Target, a bacterial response regulatory domain-containing protein: MAKKILLVDDDIDTCSNIRKVLTAKGYEVIEAHSGAEALKKVLAARPNVIILDVMMEKDTTGFEVAYQIRSERPGSKYKEVRNVPIIMLTAINQVTNSRFSLDDKENFLPGVNDFLTKPVNFDSLLEKVAKYT

Starting design, an 87-residue minibinder: PTLEEIVREMELAARAFERGNKKAKVPILMYGWASLKVLEKAGEREARRVVRRIRRLARAVRRVDPEFGKQVEEILREAESFLRDKQ

Modelled complex:
């Protein structure tokens, strides 16, 4: 049974390029182009890994999506997908000016398992996806 | 990191945003959503103080950029929800 990747990015070209690489390796790729679409599709598809862009149509969408999926509130709809690994896509300059560095392996963003910088290096992408599948 | 450290970074980013640094949108949102995970476990007094700080910076951001301010207000509403749960 093929592993399912939920790929969340509003940049159609980025989605197409990543999907081609993942599909060539035998993964099933489900795309979402907004945070709202991602939250619906995570429930419907029950993916094995989520690749989640920080910068979408709404500036907060990636951070909000991760927060909502990981929520431990009793009324959360996402309980059954709460632990799905999340690899976040980010531009290097969006997070490098903080003492809470991504490179410290300290997770100050609860519920994010790993990061990739844009532009995406496809060997790194495949390595990280395999790590969580 | 402590809740105080996260909220202080959020405030610093908001001040930079007020001064015209549009790149500060990302750290405002990053620290804002991150603060909520720690706020959930904070005591009522600390949560009340933090909500007041987030409300203040959200108002300042909205004054400068109303559309972006709506995104910051989502964080504020969630923070206020956690505070209500503690009362």
């Amino acid at each position: 049974m093929a592993k399912k990747i939920l790929l969340v990015d509003d940049d159609i070209d980025t989605c197409s390029n990543i999907r081609k690489v993942l599909t060539a390796k035998g993964y099933e790729v489900i795309e979402a182009h907004s945070g709202a679409e991602a939250l619906k599709k995570v429930l419907a598809a029950r993916p094995n890994v989520i690749i989640l862009d920080v910068m979408m149509e709404k500036d907060t969408t990636g951070f909000e999506v991760a927060y909502q999926i990981r929520s431990e509130r009793p009324g959360s709809k996402y309980k059954e997908v709460r632990n799905v690994p999340i690899i976040m896509l980010t531009a290097i300059n969006q997070v490098t000016n903080s003492r809470f560095s991504l490179d410290d392996k300290e997770n100050f963003l609860p519920g994010v398992n790993d990061f990739l910088t844009k532009p995406v290096n496809f060997d790194s992408l495949l390595e990280k996806v395999a790590k969580y599948t | 990191p402590t809740l105080e450290e996260i909220v202080r970074e959020m405030e610093l980013a908001a001040r930079a945003f007020e001064r015209g640094n549009k790149k500060a949108k990302v750290p405002i949102l990053m620290y804002g959503w991150a603060s909520l995970k720690v706020l959930e476990k904070a005591g009522e007094r600390e949560a009340r103080r933090v909500v007041r700080r987030i409300r203040r910076l959200a108002r300042a951001v909205r004054r400068v950029d109303p559309e972006f301010g709506k995104q910051v207000e989502e964080i504020l509403r969630e923070a206020e929800s956690f505070l209500r749960d503690k009362q």

The site on the target combines a helical face carrying F63, E64 and Y67 with loops that supply hydrophobic residues (M55, F108, L109, P110) and two arginines (R73, R99). Helix 2 of the starting binder lies across the nonpolar surface, while helix 1 pairs with R99 and helix 4 with R73. All structures here are computed rather than measured, so every effect on binding is a prediction. Each design carries one binder mutation and is compared with the reference, the best design so far, which is initially the starting sequence.

Q71V, in helix 4, is predicted to weaken binding greatly. Binder Q71 only grazes target K58 and D59, yet with valine the complex cannot be modelled reliably. Such light contacts do not explain the loss, although a β-branched, nonpolar residue may suit this helical position beside a charged loop poorly.

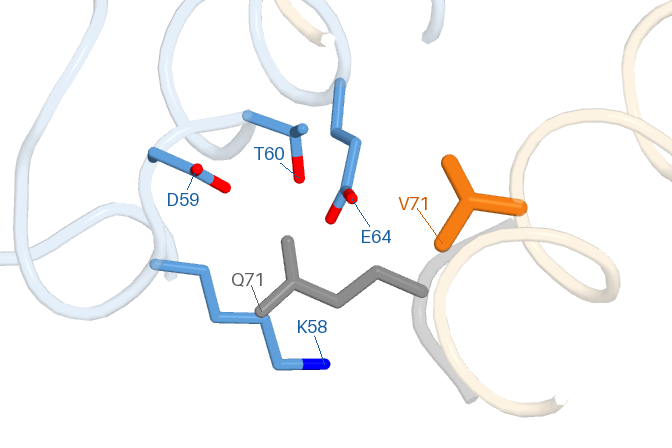
Q71V is shown beside target K58, D59, T60 and E64, with the old side chain in gray, the new one in orange and target residues in blue. Dashes in these pictures mark polar contacts in a single prediction; the text goes by what most predictions agree on, which may be fewer bonds.

With F68H, also in helix 4, predicted binding is essentially unchanged. Neither ring makes a lasting contact with the target, which probably accounts for the tolerance, and the starting design remains the reference.

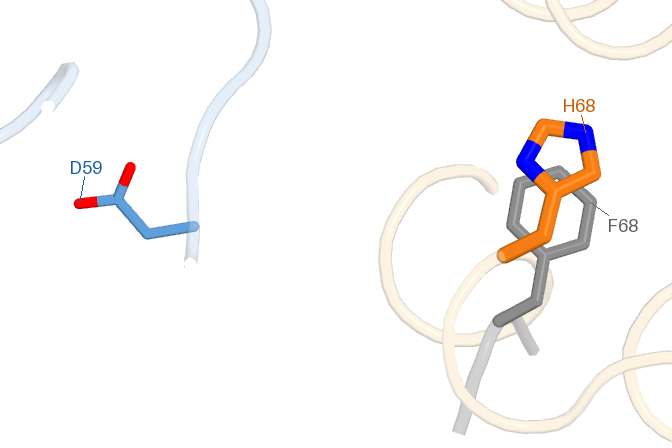
F68H is shown with target D59.

L29Y, in helix 2, gives a much lower predicted affinity. The leucine rests against target F63, whereas the tyrosine design has no dependable bound arrangement. A larger ring with a polar tip may not fit in this hydrophobic part of the interface.

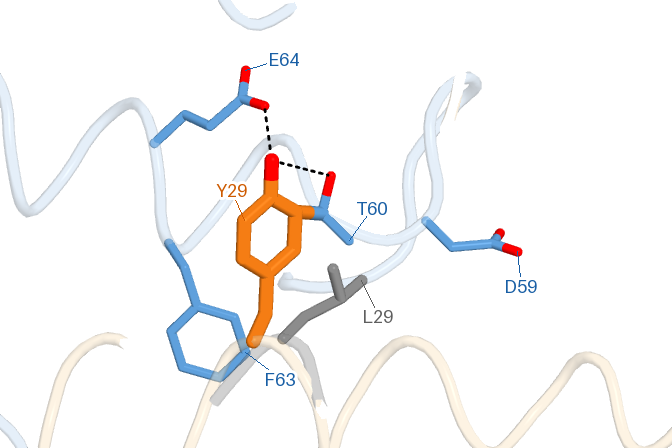
L29Y is shown with target D59, T60, F63 and E64.

One turn along, W33F leaves predicted affinity about the same. Phenylalanine lies against target F63, E64 and Y67 just as tryptophan does, suggesting that a single aromatic ring is enough. The reference keeps W33.

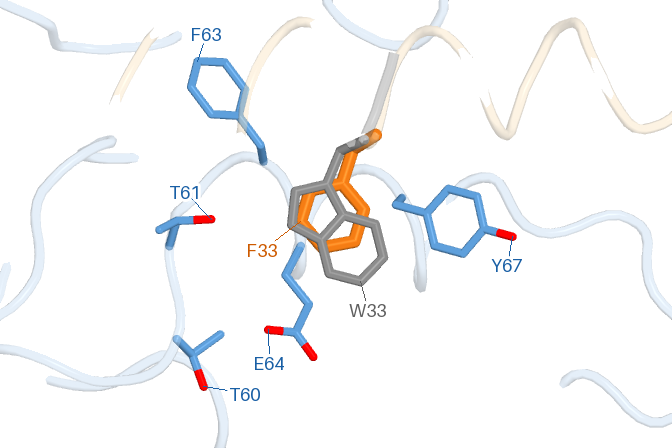
W33F is shown with target T60, T61, F63, E64 and Y67.

E74K, a charge reversal in helix 4, is predicted to strengthen binding. The glutamate sits close to the like charge of target E64. Lysine packs against E64, forms a salt bridge with it and hydrogen-bonds to the backbone of target D59. Turning repulsion into attraction is the likely benefit, and this design becomes the reference.

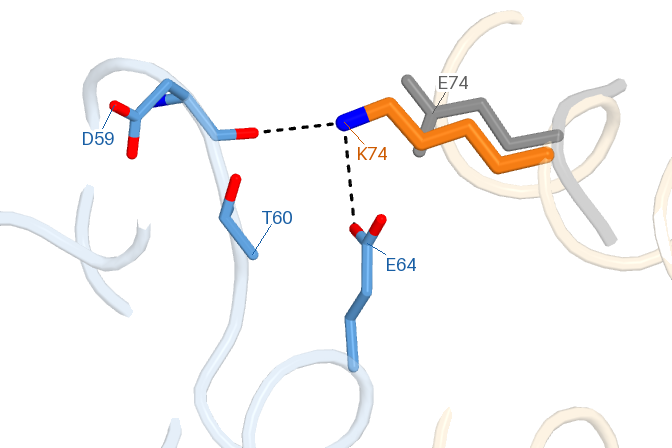
E74K is shown with target D59, T60 and E64.

A34M, in helix 2, has little effect on predicted binding. Alanine only brushes target P110, while methionine reaches both L109 and P110. The added nonpolar contact brings no evident advantage, so A34 stays.

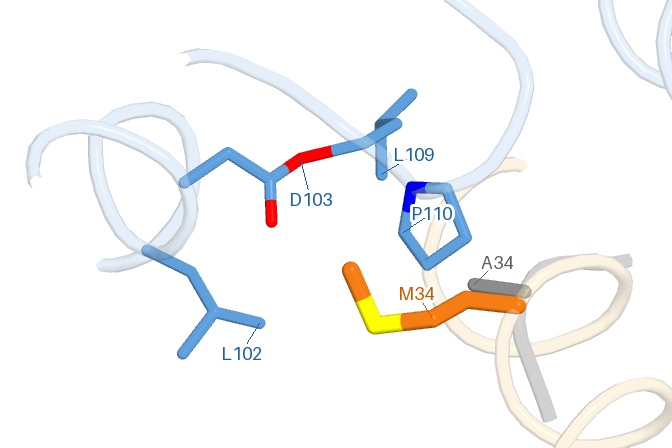
A34M is shown with target L102, D103, L109 and P110.

With F82I, late in helix 4, predicted binding is improved. Both side chains lie against target R73, so the direct contact does not explain the gain. Elsewhere, binder I6 meets target F108, M30 meets target F100, and E40 hydrogen-bonds to target Y67. Binder P1 and Y31 leave F100, and Q71 loses a hydrogen bond to the target D59 backbone. The smaller residue may let the helices settle differently. I82 joins K74 in the reference.

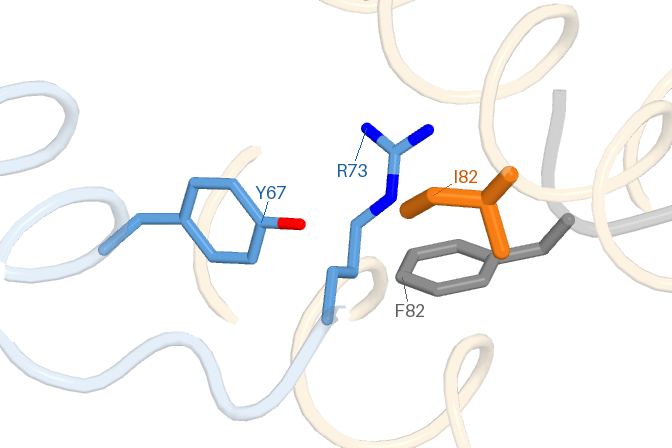
F82I is shown with target Y67 and R73.

The modelled interface deteriorates with E40F, in helix 2. The glutamate hydrogen-bonds to target Y67, S71 and the backbone of E72, whereas phenylalanine only leans on E72 and R73. Losing this polar network probably outweighs the new hydrogen bonds from binder Y31 to target S98 and from binder E78 to target Y67. E40 is retained.

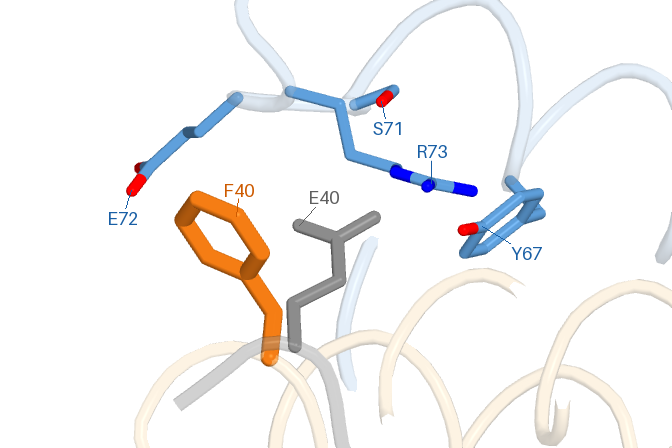
E40F is shown with target Y67, S71, E72 and R73.

I82Y lowers predicted affinity and is not kept. Tyrosine maintains the contact with target R73 and hydrogen-bonds to target Y67, as binder E78 now also does, but binder E40 loses its hold on Y67. Both aromatic residues tried at position 82 fare worse than isoleucine and lack that E40 hydrogen bond, so a ring here may disturb the arrangement around Y67.

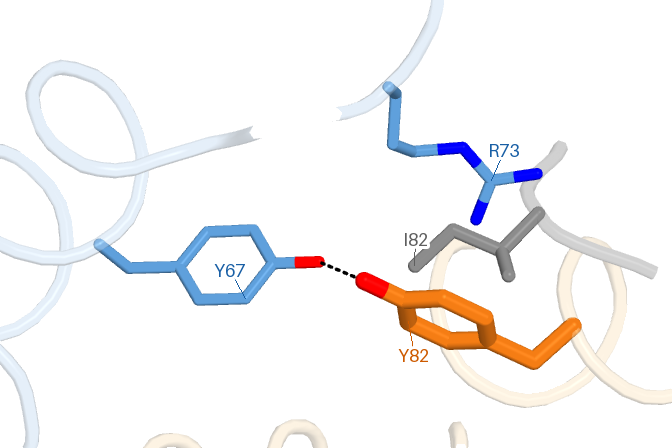
I82Y is shown with target Y67 and R73.

Predicted binding is unchanged by K23S, in helix 2. The lysine has no persistent partner on the target, and serine merely skims target N93 and N97, consistent with a peripheral position. The reference stands.

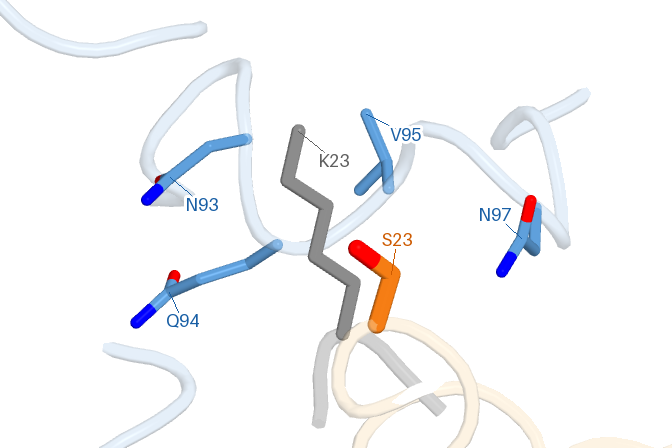
K23S is shown with target N93, Q94, V95 and N97.

E5Q, in helix 1, leaves predicted affinity similar and is not adopted. Although E5 forms a salt bridge with target R99 in the starting model, in the current reference it only brushes target F108. Glutamine makes no stable contact, so the charge appears dispensable here.

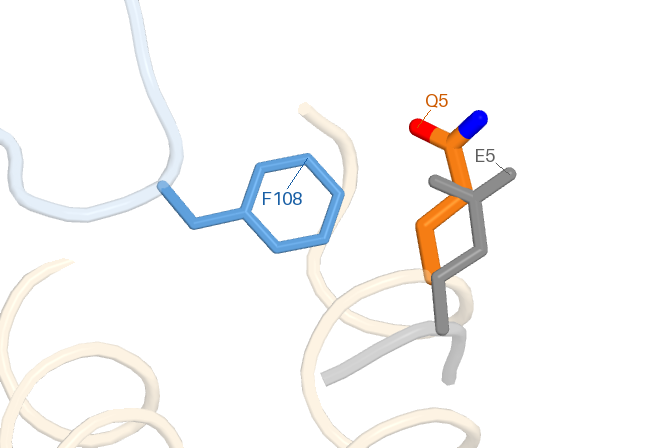
E5Q is shown with target F108.

K37M, in helix 2, makes no clear difference to predicted binding. Lysine lies along target R70 and forms a salt bridge with target E72. Methionine gives up the bridge but contacts Y67, R70, P110 and G111, while other binder contacts shift in both directions. These gains and losses may cancel, and the reference is unaltered.

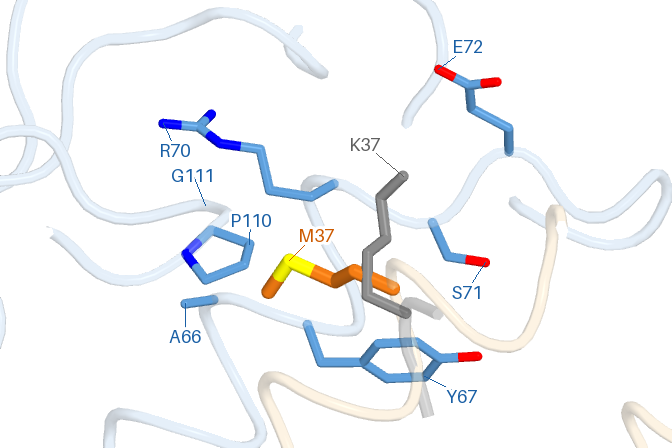
K37M is shown with target Y67, R70, E72, P110 and G111 and their neighbors.

With K23N, predicted affinity stays about level. Unlike lysine, asparagine packs against target N97, and binder Y31 and A34 gain contacts with target F100 and L109, respectively. The extra contacts yield no apparent benefit, and the mutation is not carried forward.

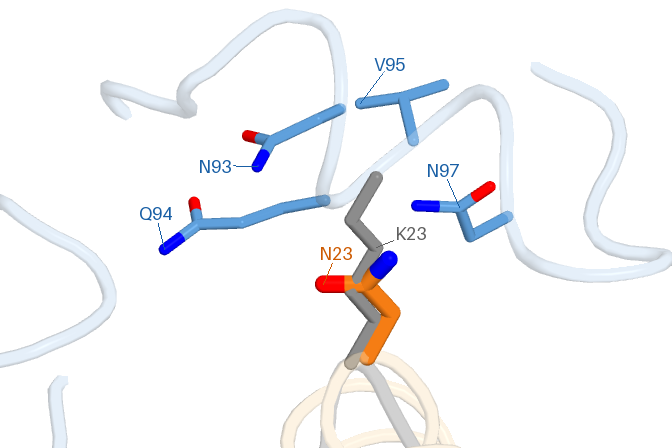
K23N is shown with target N93, Q94, V95 and N97.

W33R sharply reduces predicted binding. Tryptophan spans target F63, E64 and Y67, but the arginine design cannot be placed on the target with confidence. Although arginine could in principle pair with E64, a flexible, charged side chain is probably a poor substitute for a ring against two aromatic residues.

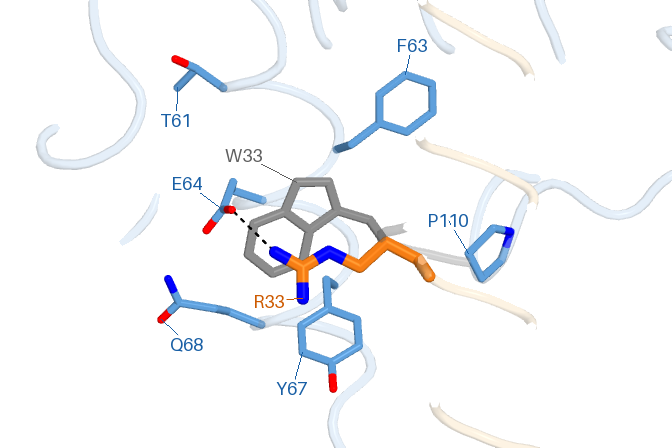
W33R is shown with target T61, F63, E64, Y67, Q68 and P110.

L36H, in helix 2, is predicted to weaken binding. Both residues contact target Y67. Binder K37 replaces A34 against target P110, and binder E78 gains a hydrogen bond to target Q68. These shifts offer no clear cause, but the more polar histidine may cover the tyrosine ring less favorably. L36 is kept.

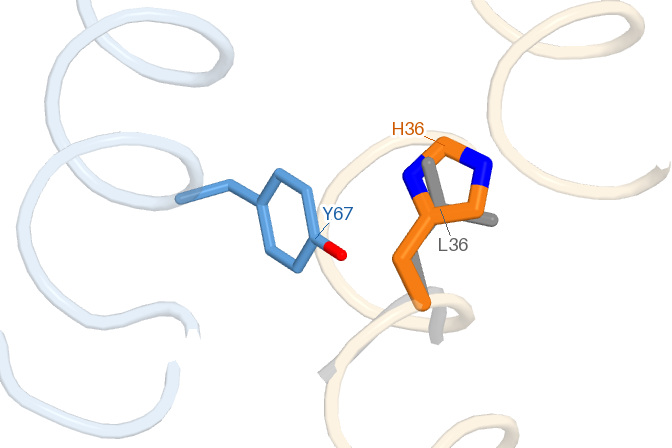
L36H is shown with target Y67.

Predicted affinity is far lower with W33S. Serine still touches target F63 but no longer reaches E64 or Y67, and new contacts from binder K37 to target P110 and binder E78 to target Q68 do not compensate. Together with W33F and W33R, this suggests that position 33 needs a broad nonpolar surface, such as an aromatic ring provides.

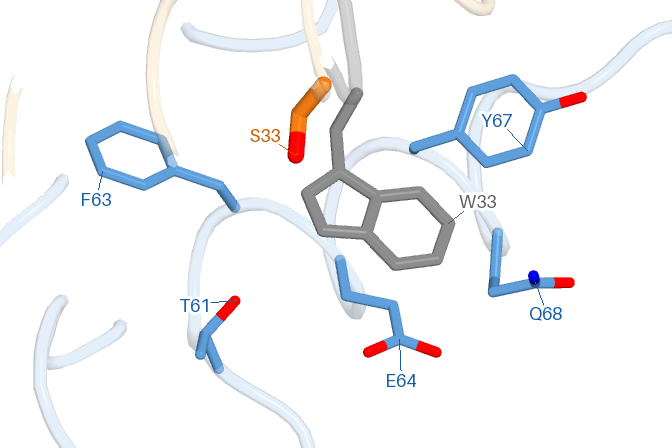
W33S is shown with target T61, F63, E64, Y67 and Q68.

K37L gives a higher predicted affinity and enters the reference. Leucine loses the salt bridge to target E72, keeps the contact with R70 and adds Y67 and P110. Binder P1 and I6 also reach P110, and Y31 hydrogen-bonds to target S98, while binder I6, L29 and M30 lose contact with target F108, F63 and F100, respectively. Methionine reaches much the same residues without a gain, so hydrophobicity alone is not the explanation. The compact, branched shape of leucine may fit this space better.

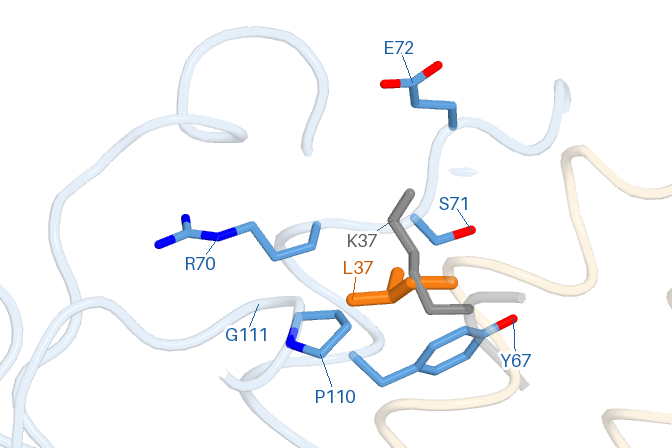
K37L is shown with target Y67, R70, S71, E72, P110 and G111.

The best design overall combines E74K, F82I and K37L. Its predicted binding is greatly improved over the start, and its interface is modelled with confidence.

Final design: PTLEEIVREMELAARAFERGNKKAKVPILMYGWASLLVLEKAGEREARRVVRRIRRLARAVRRVDPEFGKQVEKILREAESILRDKQ

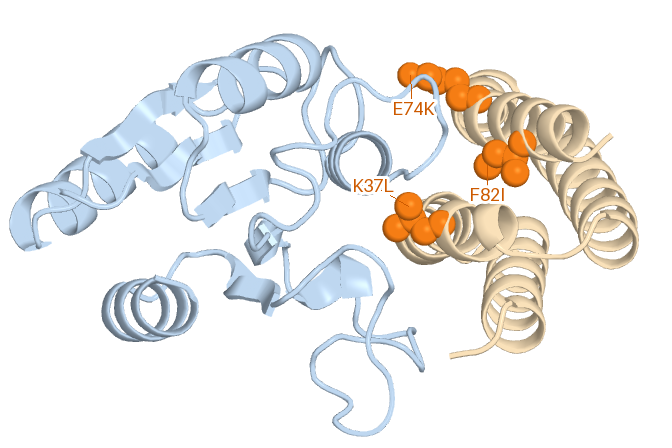
The whole final complex is shown with the target in pale blue, the binder in pale orange and the side chains from K37L, E74K and F82I as orange spheres.

The predictions favor a binder whose helix 2 presents a continuous nonpolar face. Binder V26, L29 and M30 cover the patch formed by target M55, F63 and L109. An aromatic residue at 33, either tryptophan or phenylalanine, spans target F63 and Y67, and leucines at 36 and 37 extend the cover over Y67 and P110.

Around this core, the models prefer matched polar groups: glutamate at binder position 40 to hydrogen-bond with target Y67 and the following loop, and lysine at 74 opposite target E64. Binder E78 and D85 pair with target R73, beside which isoleucine at 82 does better than either ring tried, and binder E9 pairs with target R99. Those salt bridges, like the contacts of V26 and M30, are not probed by mutation. Binder positions 5, 23, 34 and 68 tolerate the substitutions tried without benefiting from them. The predictions argue against a small polar or charged residue at 33, tyrosine at 29 and valine at 71, and less strongly against histidine at 36, phenylalanine at 40, an aromatic residue at 82 and a negative charge facing target E64.